# Designing a minibinder for a Hoeflea DUF6950 family protein

The target is a DUF6950 family protein from Hoeflea: MSAPVNRAATVSGIVRTARAETYVYGSNDCFFLGLKVIDALNGTSHVKTYSGAYRTLKGAQRALRKRGHTSIVTLYAGLLPQIPWGRARIGDLAVVDVDGVEHVGVHGGQAWMSITESGPVTWPLHMAKAAFKV

The starting binder is: MSIYEEAKKAVEKAKEEVKKNPDPEVLQKYVRIINGFIDSVPGDDETQNLIYKLKDSFVDVYYEAQ

A model of the two together, with the target as the first chain:
């Protein structure tokens, strides 16, 4: 199967939609932002798999442990090839630690783009603790 | 000079700079510059792929210099 014709537009649209919607753990959060990008680019159904799995940050951490992971890094390593962040392209994903909490960011060309309870954020590319090819 | 030739020149400079100082912030600086060239030719997959190859070669030099 070939990649989507306009990868950059697809990724931009997903991020823009996520940033325009209300932040909700378990449906419109940084983890689901990453899943939506994976599903759109690779034709998978990960959003469906995780739908309803949690409603809080602690619930998200429990859901991760229930699936055998203590980190988003190990979960993504089972789904995607891991790459150095310097090789990442628009639509690739990163895990970033902020104040002891892992977050997912989407490569936007100049920075990792994401959403938080406090609104839209970006992080410098070098802040990625792990990056993954989508 | 074509966008590809401009990108190639920037990559050559980027390689020299990371050899001098293989620091993640220097890598980020030049990755962002090279990504800018890719972004400047939307829909030109051939040119974008060539610039991605240039970018990958630069990133390899960075990791070899660490």
């Amino acid at each position: 199967m070939s990649a989507p014709v306009n990868r950059a537009a697809t990724v931009s649209g997903i991020v823009r939609t996520a940033r325009a919607e209300t932040y909700v753990y378990g449906s419109n959060d940084c983890f689901f932002l990453g899943l939506k990008v994976i599903d759109a680019l690779n034709g998978t159904s990960h959003v469906k798999t995780y739908s309803g799995a949690y409603r809080t940050l602690k619930g998200a951490q429990r859901a991760l442990r229930k699936r055998g992971h203590t980190s988003i890094v190990t979960l993504y390593a089972g789904l995607l090839p891991q790459i150095p962040w310097g090789r990442a392209r628009i639509g690739d994903l990163a895990v970033v630690d902020v104040d002891g909490v892992e977050h997912v960011g989407v490569h936007g060309g100049q920075a990792w783009m994401s959403i938080t309870e406090s609104g839209p954020v970006t992080w410098p590319l070098h802040m990625a603790k792990a990056a993954f090819k989508v | 000079m074509s966008i590809y030739e401009e990108a190639k020149k920037a990559v050559e400079k980027a390689k020299e700079e990371v050899k001098k100082n293989p620091d993640p912030e220097v890598l980020q600086k030049y990755v962002r510059i090279i990504n800018g060239f890719i972004d400047s030719v939307p829909g030109d997959d051939e040119t974008q792929n060539l610039i991605y190859k240039l970018k990958d070669s630069f990133v390899d030099v960075y990791y070899e210099a660490q």

Every structure and outcome here is computed rather than measured, so each effect on binding is a prediction.

## The rim of the site and a binder loop

Q: The first candidate changes the binder's E to N at position 25 and D to P at position 60. E25 rests against target H126, and D60 forms a salt bridge with target R87. Does the pair raise, lower or preserve binding?

A: It lowers predicted binding sharply, and no reliable bound arrangement emerges. Proline cannot form the salt bridge and may distort the third helix, but the two substitutions are not tested separately.

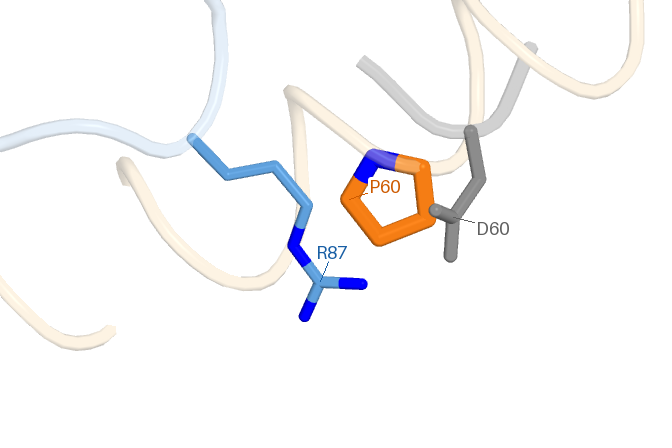
D to P at position 60 beside target R87, with the old side chain gray, the new one orange and target residues blue. Only one of the repeated predictions is pictured each time, with dashes for its possible hydrogen bonds; only those that persist from model to model count as bonds in the text.

Q: Binder P42 lies in a loop and has no consistent contact with the target. Does P to K at position 42 weaken or strengthen the grip?

A: It weakens the predicted grip, and the binder's placement becomes uncertain. Proline's rigidity may help set the turn between the second and third helices.

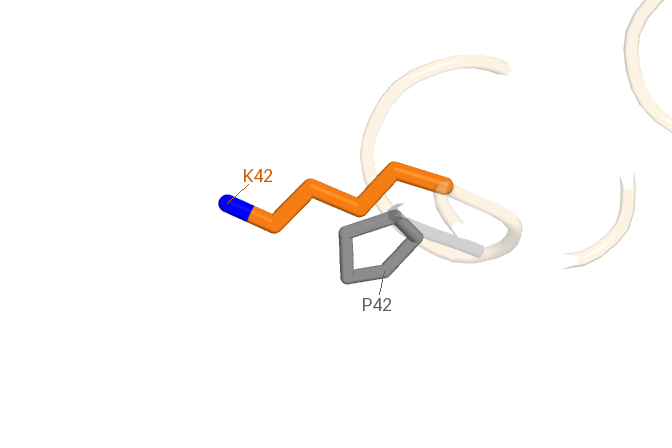
P to K at position 42, with no target residue near enough to be drawn.

Q: Binder E25, in the second helix, leans on target H126. Does E to K at position 25 leave the target bound more firmly than the running best does?

A: Yes, more firmly in the prediction, and this candidate becomes the running best. K25 leans on H126 just as glutamate did, so the contacts do not explain the gain.

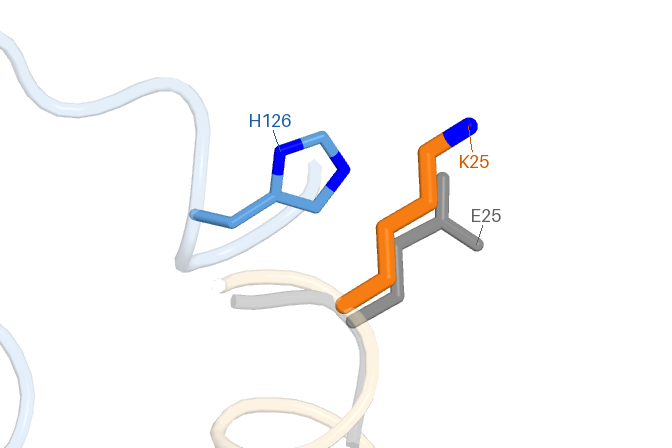
E to K at position 25, next to target H126.

## Around the target's Q110 and R87

Q: Binder R32 packs against target Q110 and makes several hydrogen bonds with it, while Y52, in the third helix, lies against target R89. How does a candidate with R to N at position 32 and Y to S at position 52 fare?

A: It is predicted to fare far worse than the running best. N32 still touches Q110 but keeps only the hydrogen bond from its own backbone. S52 loses R89, while binder K55 settles against target R87. Both replacements may be too short, though their shares of the loss are unknown.

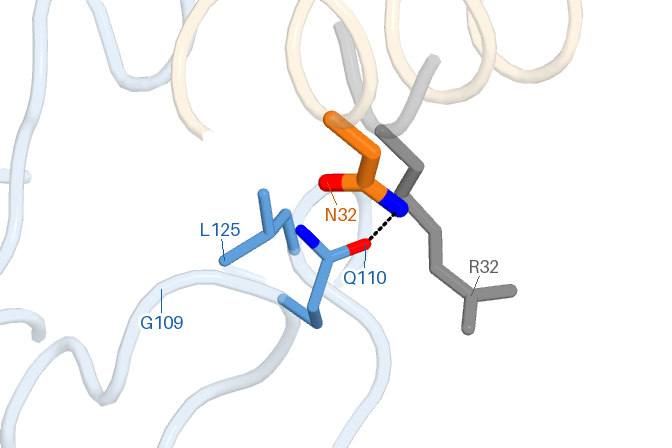
R to N at position 32, with target G109, Q110 and L125.

Q: Binder D39, in the second helix, only grazes target I90 and Q110. Does the candidate with D to E at position 39 bind less well than the running best?

A: No, it is predicted to bind far better and takes over as the running best. E39 brushes target G108 and G109 as well. The charge is unchanged, so longer reach or glutamate's greater comfort in a helix may be responsible. Such light contacts alone hardly explain so large a gain.

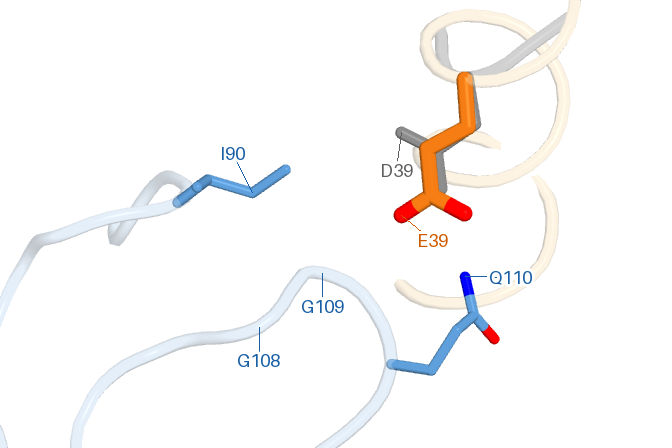
D to E at position 39, near target I90, G108, G109 and Q110.

Q: Binder R32 hydrogen-bonds to target Q110, and Y52 covers target R89. Is there any binding benefit from R to M at position 32 together with Y to L at position 52?

A: None. The pair is a large predicted liability. M32 and L52 still pack against the same partners, and binder V31 and K55 pick up contacts with target G86 and R87, but every hydrogen bond at position 32 disappears. Nonpolar packing seems a poor substitute here, although either substitution could contribute.

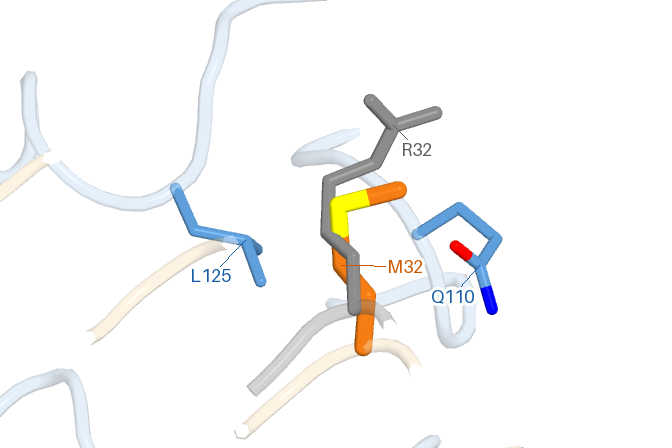
R to M at position 32, with target Q110 and L125.

Q: Binder D56, in the third helix, packs against target R87 and forms a salt bridge with it. Does D to G at position 56 raise, lower or preserve binding?

A: It lowers predicted binding greatly. G56 is left almost out of touch with R87. Losing the charge pair is the likely cause, and glycine's flexibility may also loosen the helix.

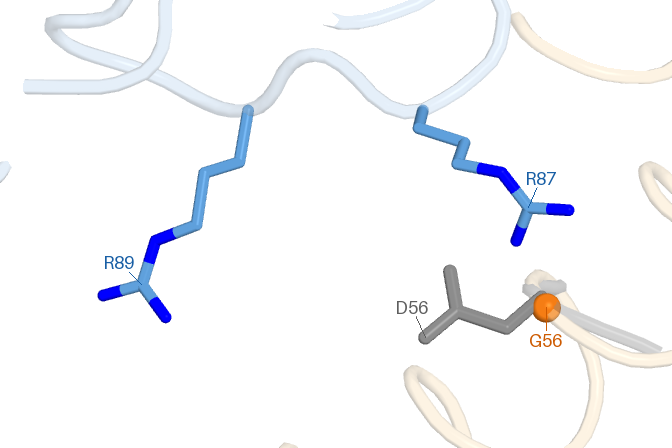
D to G at position 56, facing target R87 and R89.

Q: Binder N35, in the second helix, hydrogen-bonds to the backbone of target G109. Does N to R at position 35 weaken or strengthen the grip?

A: It weakens the predicted grip severely, leaving no dependable model of the complex. A compact amide suits a close approach to backbone, and a long, charged arginine probably cannot fit the same space.

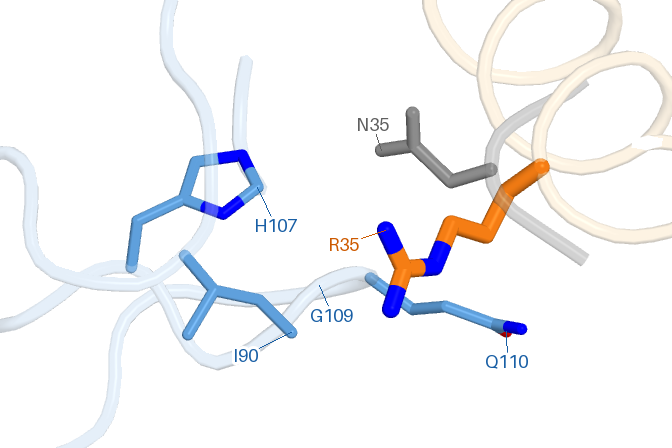
N to R at position 35, among target I90, H107, G109 and Q110.

## The second helix and its neighbours

Q: Binder V31 just skims target G86 and L125, while R32 bonds to target Q110. Do V to L at position 31 and R to H at position 32 leave the target bound more firmly?

A: No, about as firmly in the prediction, so the running best stays. L31 packs against target W85 and G86, and H32 keeps most of the links to Q110 but loses the bond to its backbone. Binder Y63 gains a hydrogen bond to the G86 backbone, while binder Q28 leaves W85. Gains and losses may be cancelling.

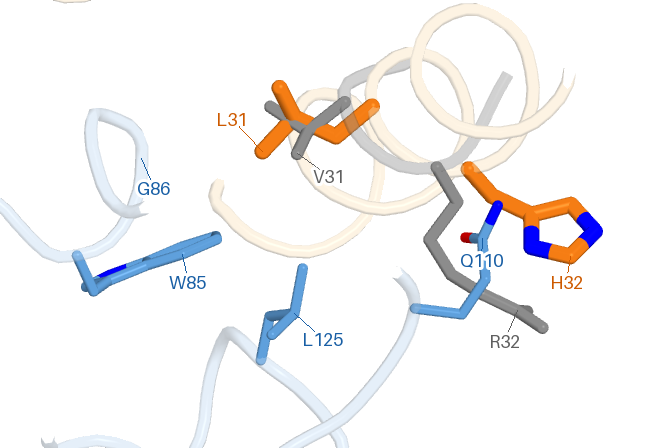
V to L at position 31 and R to H at position 32, with target W85, G86, Q110 and L125.

Q: Binder R32 offers target Q110 both packing and hydrogen bonds. How does R to V at position 32 fare against the running best?

A: It fares worse in the prediction. V32 touches Q110 without any hydrogen bond, and binder E39 now packs against target I90. Valine's lack of polar groups and its modest fit to helices could both matter.

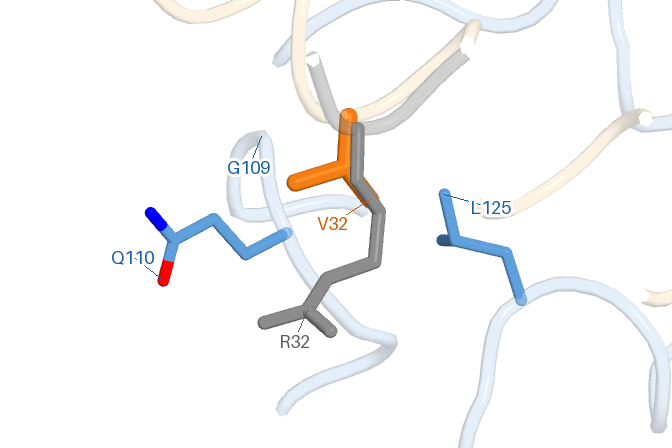
R to V at position 32, near target G109, Q110 and L125.

Q: Binder Q28 nestles among target W85, P124, L125 and H126, hydrogen-bonding to the backbone of the last two. Does the candidate with Q to T at position 28 bind less well?

A: Yes, it is predicted to bind far less well. T28 retains only W85. Binder K25 and R32 also lose their packing on target H126 and Q110, despite new contacts from binder V31 to W85 and E39 to Q110. Threonine is probably too short to reach the backbone that anchors this end of the helix.

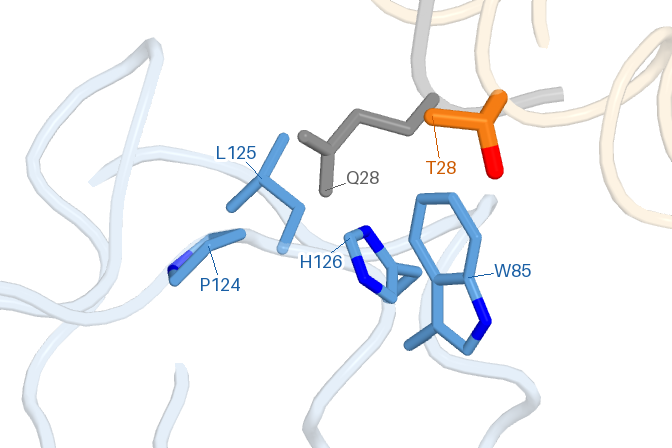
Q to T at position 28, with target W85, P124, L125 and H126.

Q: Binder R32 has hydrogen bonds to both the side chain and the backbone of target Q110. Is there any binding benefit from R to H at position 32 on its own?

A: None. It is a large predicted liability. H32 again loses just the bond to the Q110 backbone. Valine gave up more bonds at a smaller cost, so hydrogen bonding cannot be the whole explanation. Since the same histidine broke even alongside L31, that leucine appears to compensate for it.

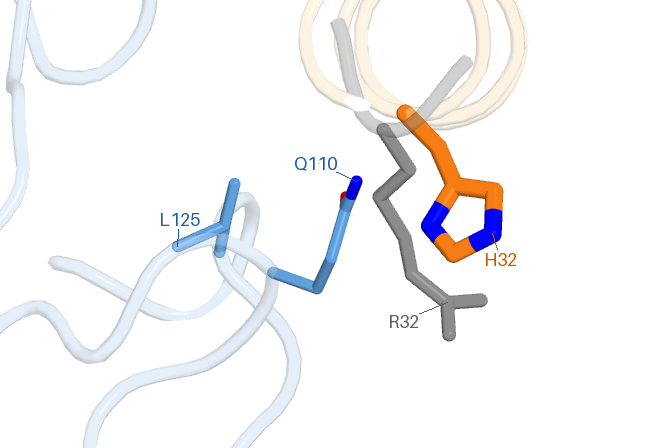
R to H at position 32, beside target Q110 and L125.

Q: Binder L27 rests on target W85, and Y63, near the end of the third helix, rests on target P84. Do L to I at position 27 and Y to R at position 63 raise, lower or preserve binding?

A: They lower predicted binding by a wide margin. Both new residues keep their partners, but the surroundings shift. Binder P24, V31 and V59 gain contacts, while Q28 loses target W85 and R32 loses its bond to the target's Q110 backbone. Altered side-chain shapes may reseat the binder, though neither substitution can be singled out.

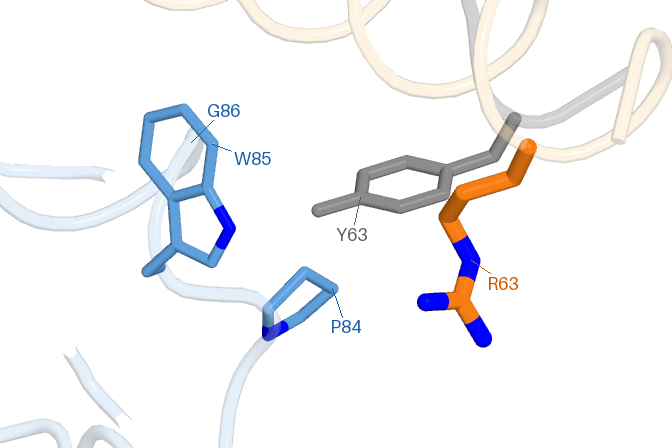
Y to R at position 63, with target P84, W85 and G86.

## The target's loops, from G86 to Q110

Q: Binder E39 lightly touches target I90, G108, G109 and Q110. Does E to N at position 39 weaken or strengthen the grip?

A: It weakens the predicted grip. N39 brushes the same patch except for G108. Asparagine is about as short as the original aspartate, which suggests that length or helix preference matters at this position.

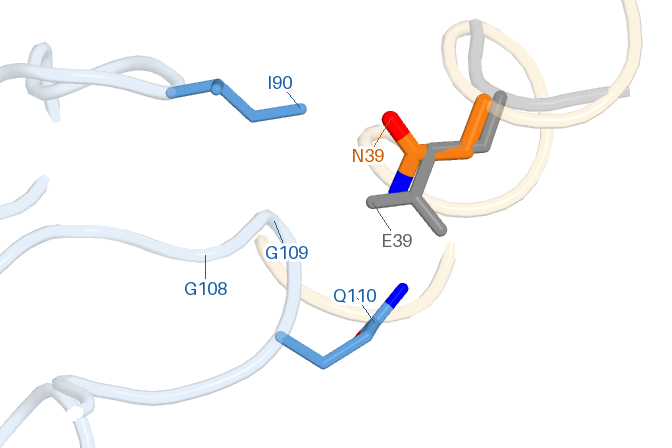
E to N at position 39, near target I90, G108, G109 and Q110.

Q: Binder Q28 bonds to the backbone of target L125 and H126, and R32 bonds to target Q110. Do Q to D at position 28 and R to E at position 32 leave the target bound more firmly?

A: No, far less firmly in the prediction, which finds no convincing way to dock the binder. Carboxylates cannot donate hydrogen bonds as glutamine and arginine do, and two acids a helical turn apart may repel each other. Their separate effects remain unknown.

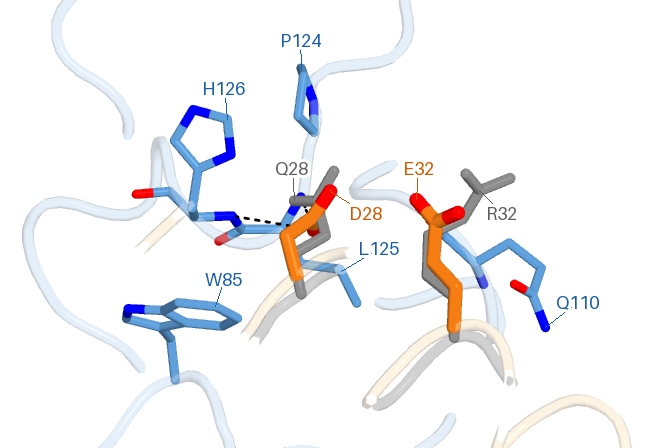
Q to D at position 28 and R to E at position 32, with target W85, Q110, P124, L125 and H126.

Q: Binder E39 skims target I90 and the loop around G109, while K55, in the third helix, hydrogen-bonds to the backbone of target A88. How does a candidate with E to Y at position 39 and K to R at position 55 fare?

A: It is predicted to fare better and becomes the running best. Y39 packs against target I90, G109 and Q110 and hydrogen-bonds to the G109 backbone. R55 packs against target R87 and bonds to the backbone of G86, R87 and A88. These gains seem to outweigh R55's closeness to the like-charged target R89 and the loss of a hydrogen bond between binder R32 and Q110. Neither substitution can take the credit alone.

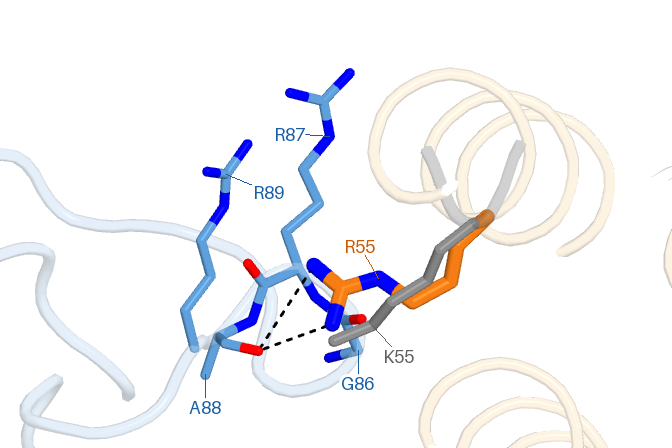
K to R at position 55, alongside target G86, R87, A88 and R89.

## What this target wants from a binder

The best design overall carries E to K at position 25, D to Y at position 39 by way of E, and K to R at position 55. It is predicted to bind far better than the starting design, with a confidently modelled interface.

Its sequence is: MSIYEEAKKAVEKAKEEVKKNPDPKVLQKYVRIINGFIYSVPGDDETQNLIYKLRDSFVDVYYEAQ

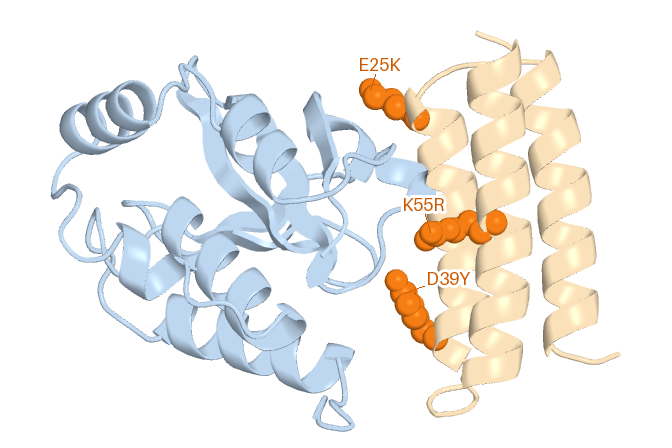
The final complex, with the target pale blue, the binder pale orange and the side chains that differ from the start as orange spheres.

On the binder's second helix, the predictions favor polar side chains of the right length: glutamine at 28 for the backbone of target L125 and H126, arginine at 32 for Q110, and compact asparagine at 35 for the G109 backbone. They prefer lysine to glutamate at 25, and a longer side chain at 39, either glutamate or, together with R55, tyrosine.

On the third helix, they favor aspartate at 56 against target R87, with D60 supplying another salt bridge and R55 bonding to the nearby backbone. Binder L27, Y52, V59 and Y63 pack against target W85, R89, G86 and P84 respectively, though their individual importance is untested.

The predictions discourage shortening the binder's side chains at 28 or 32, putting a bulky arginine at 35, and placing glycine or proline in the third helix. They also favor keeping the loop proline at 42, even though it makes no lasting contact with the target.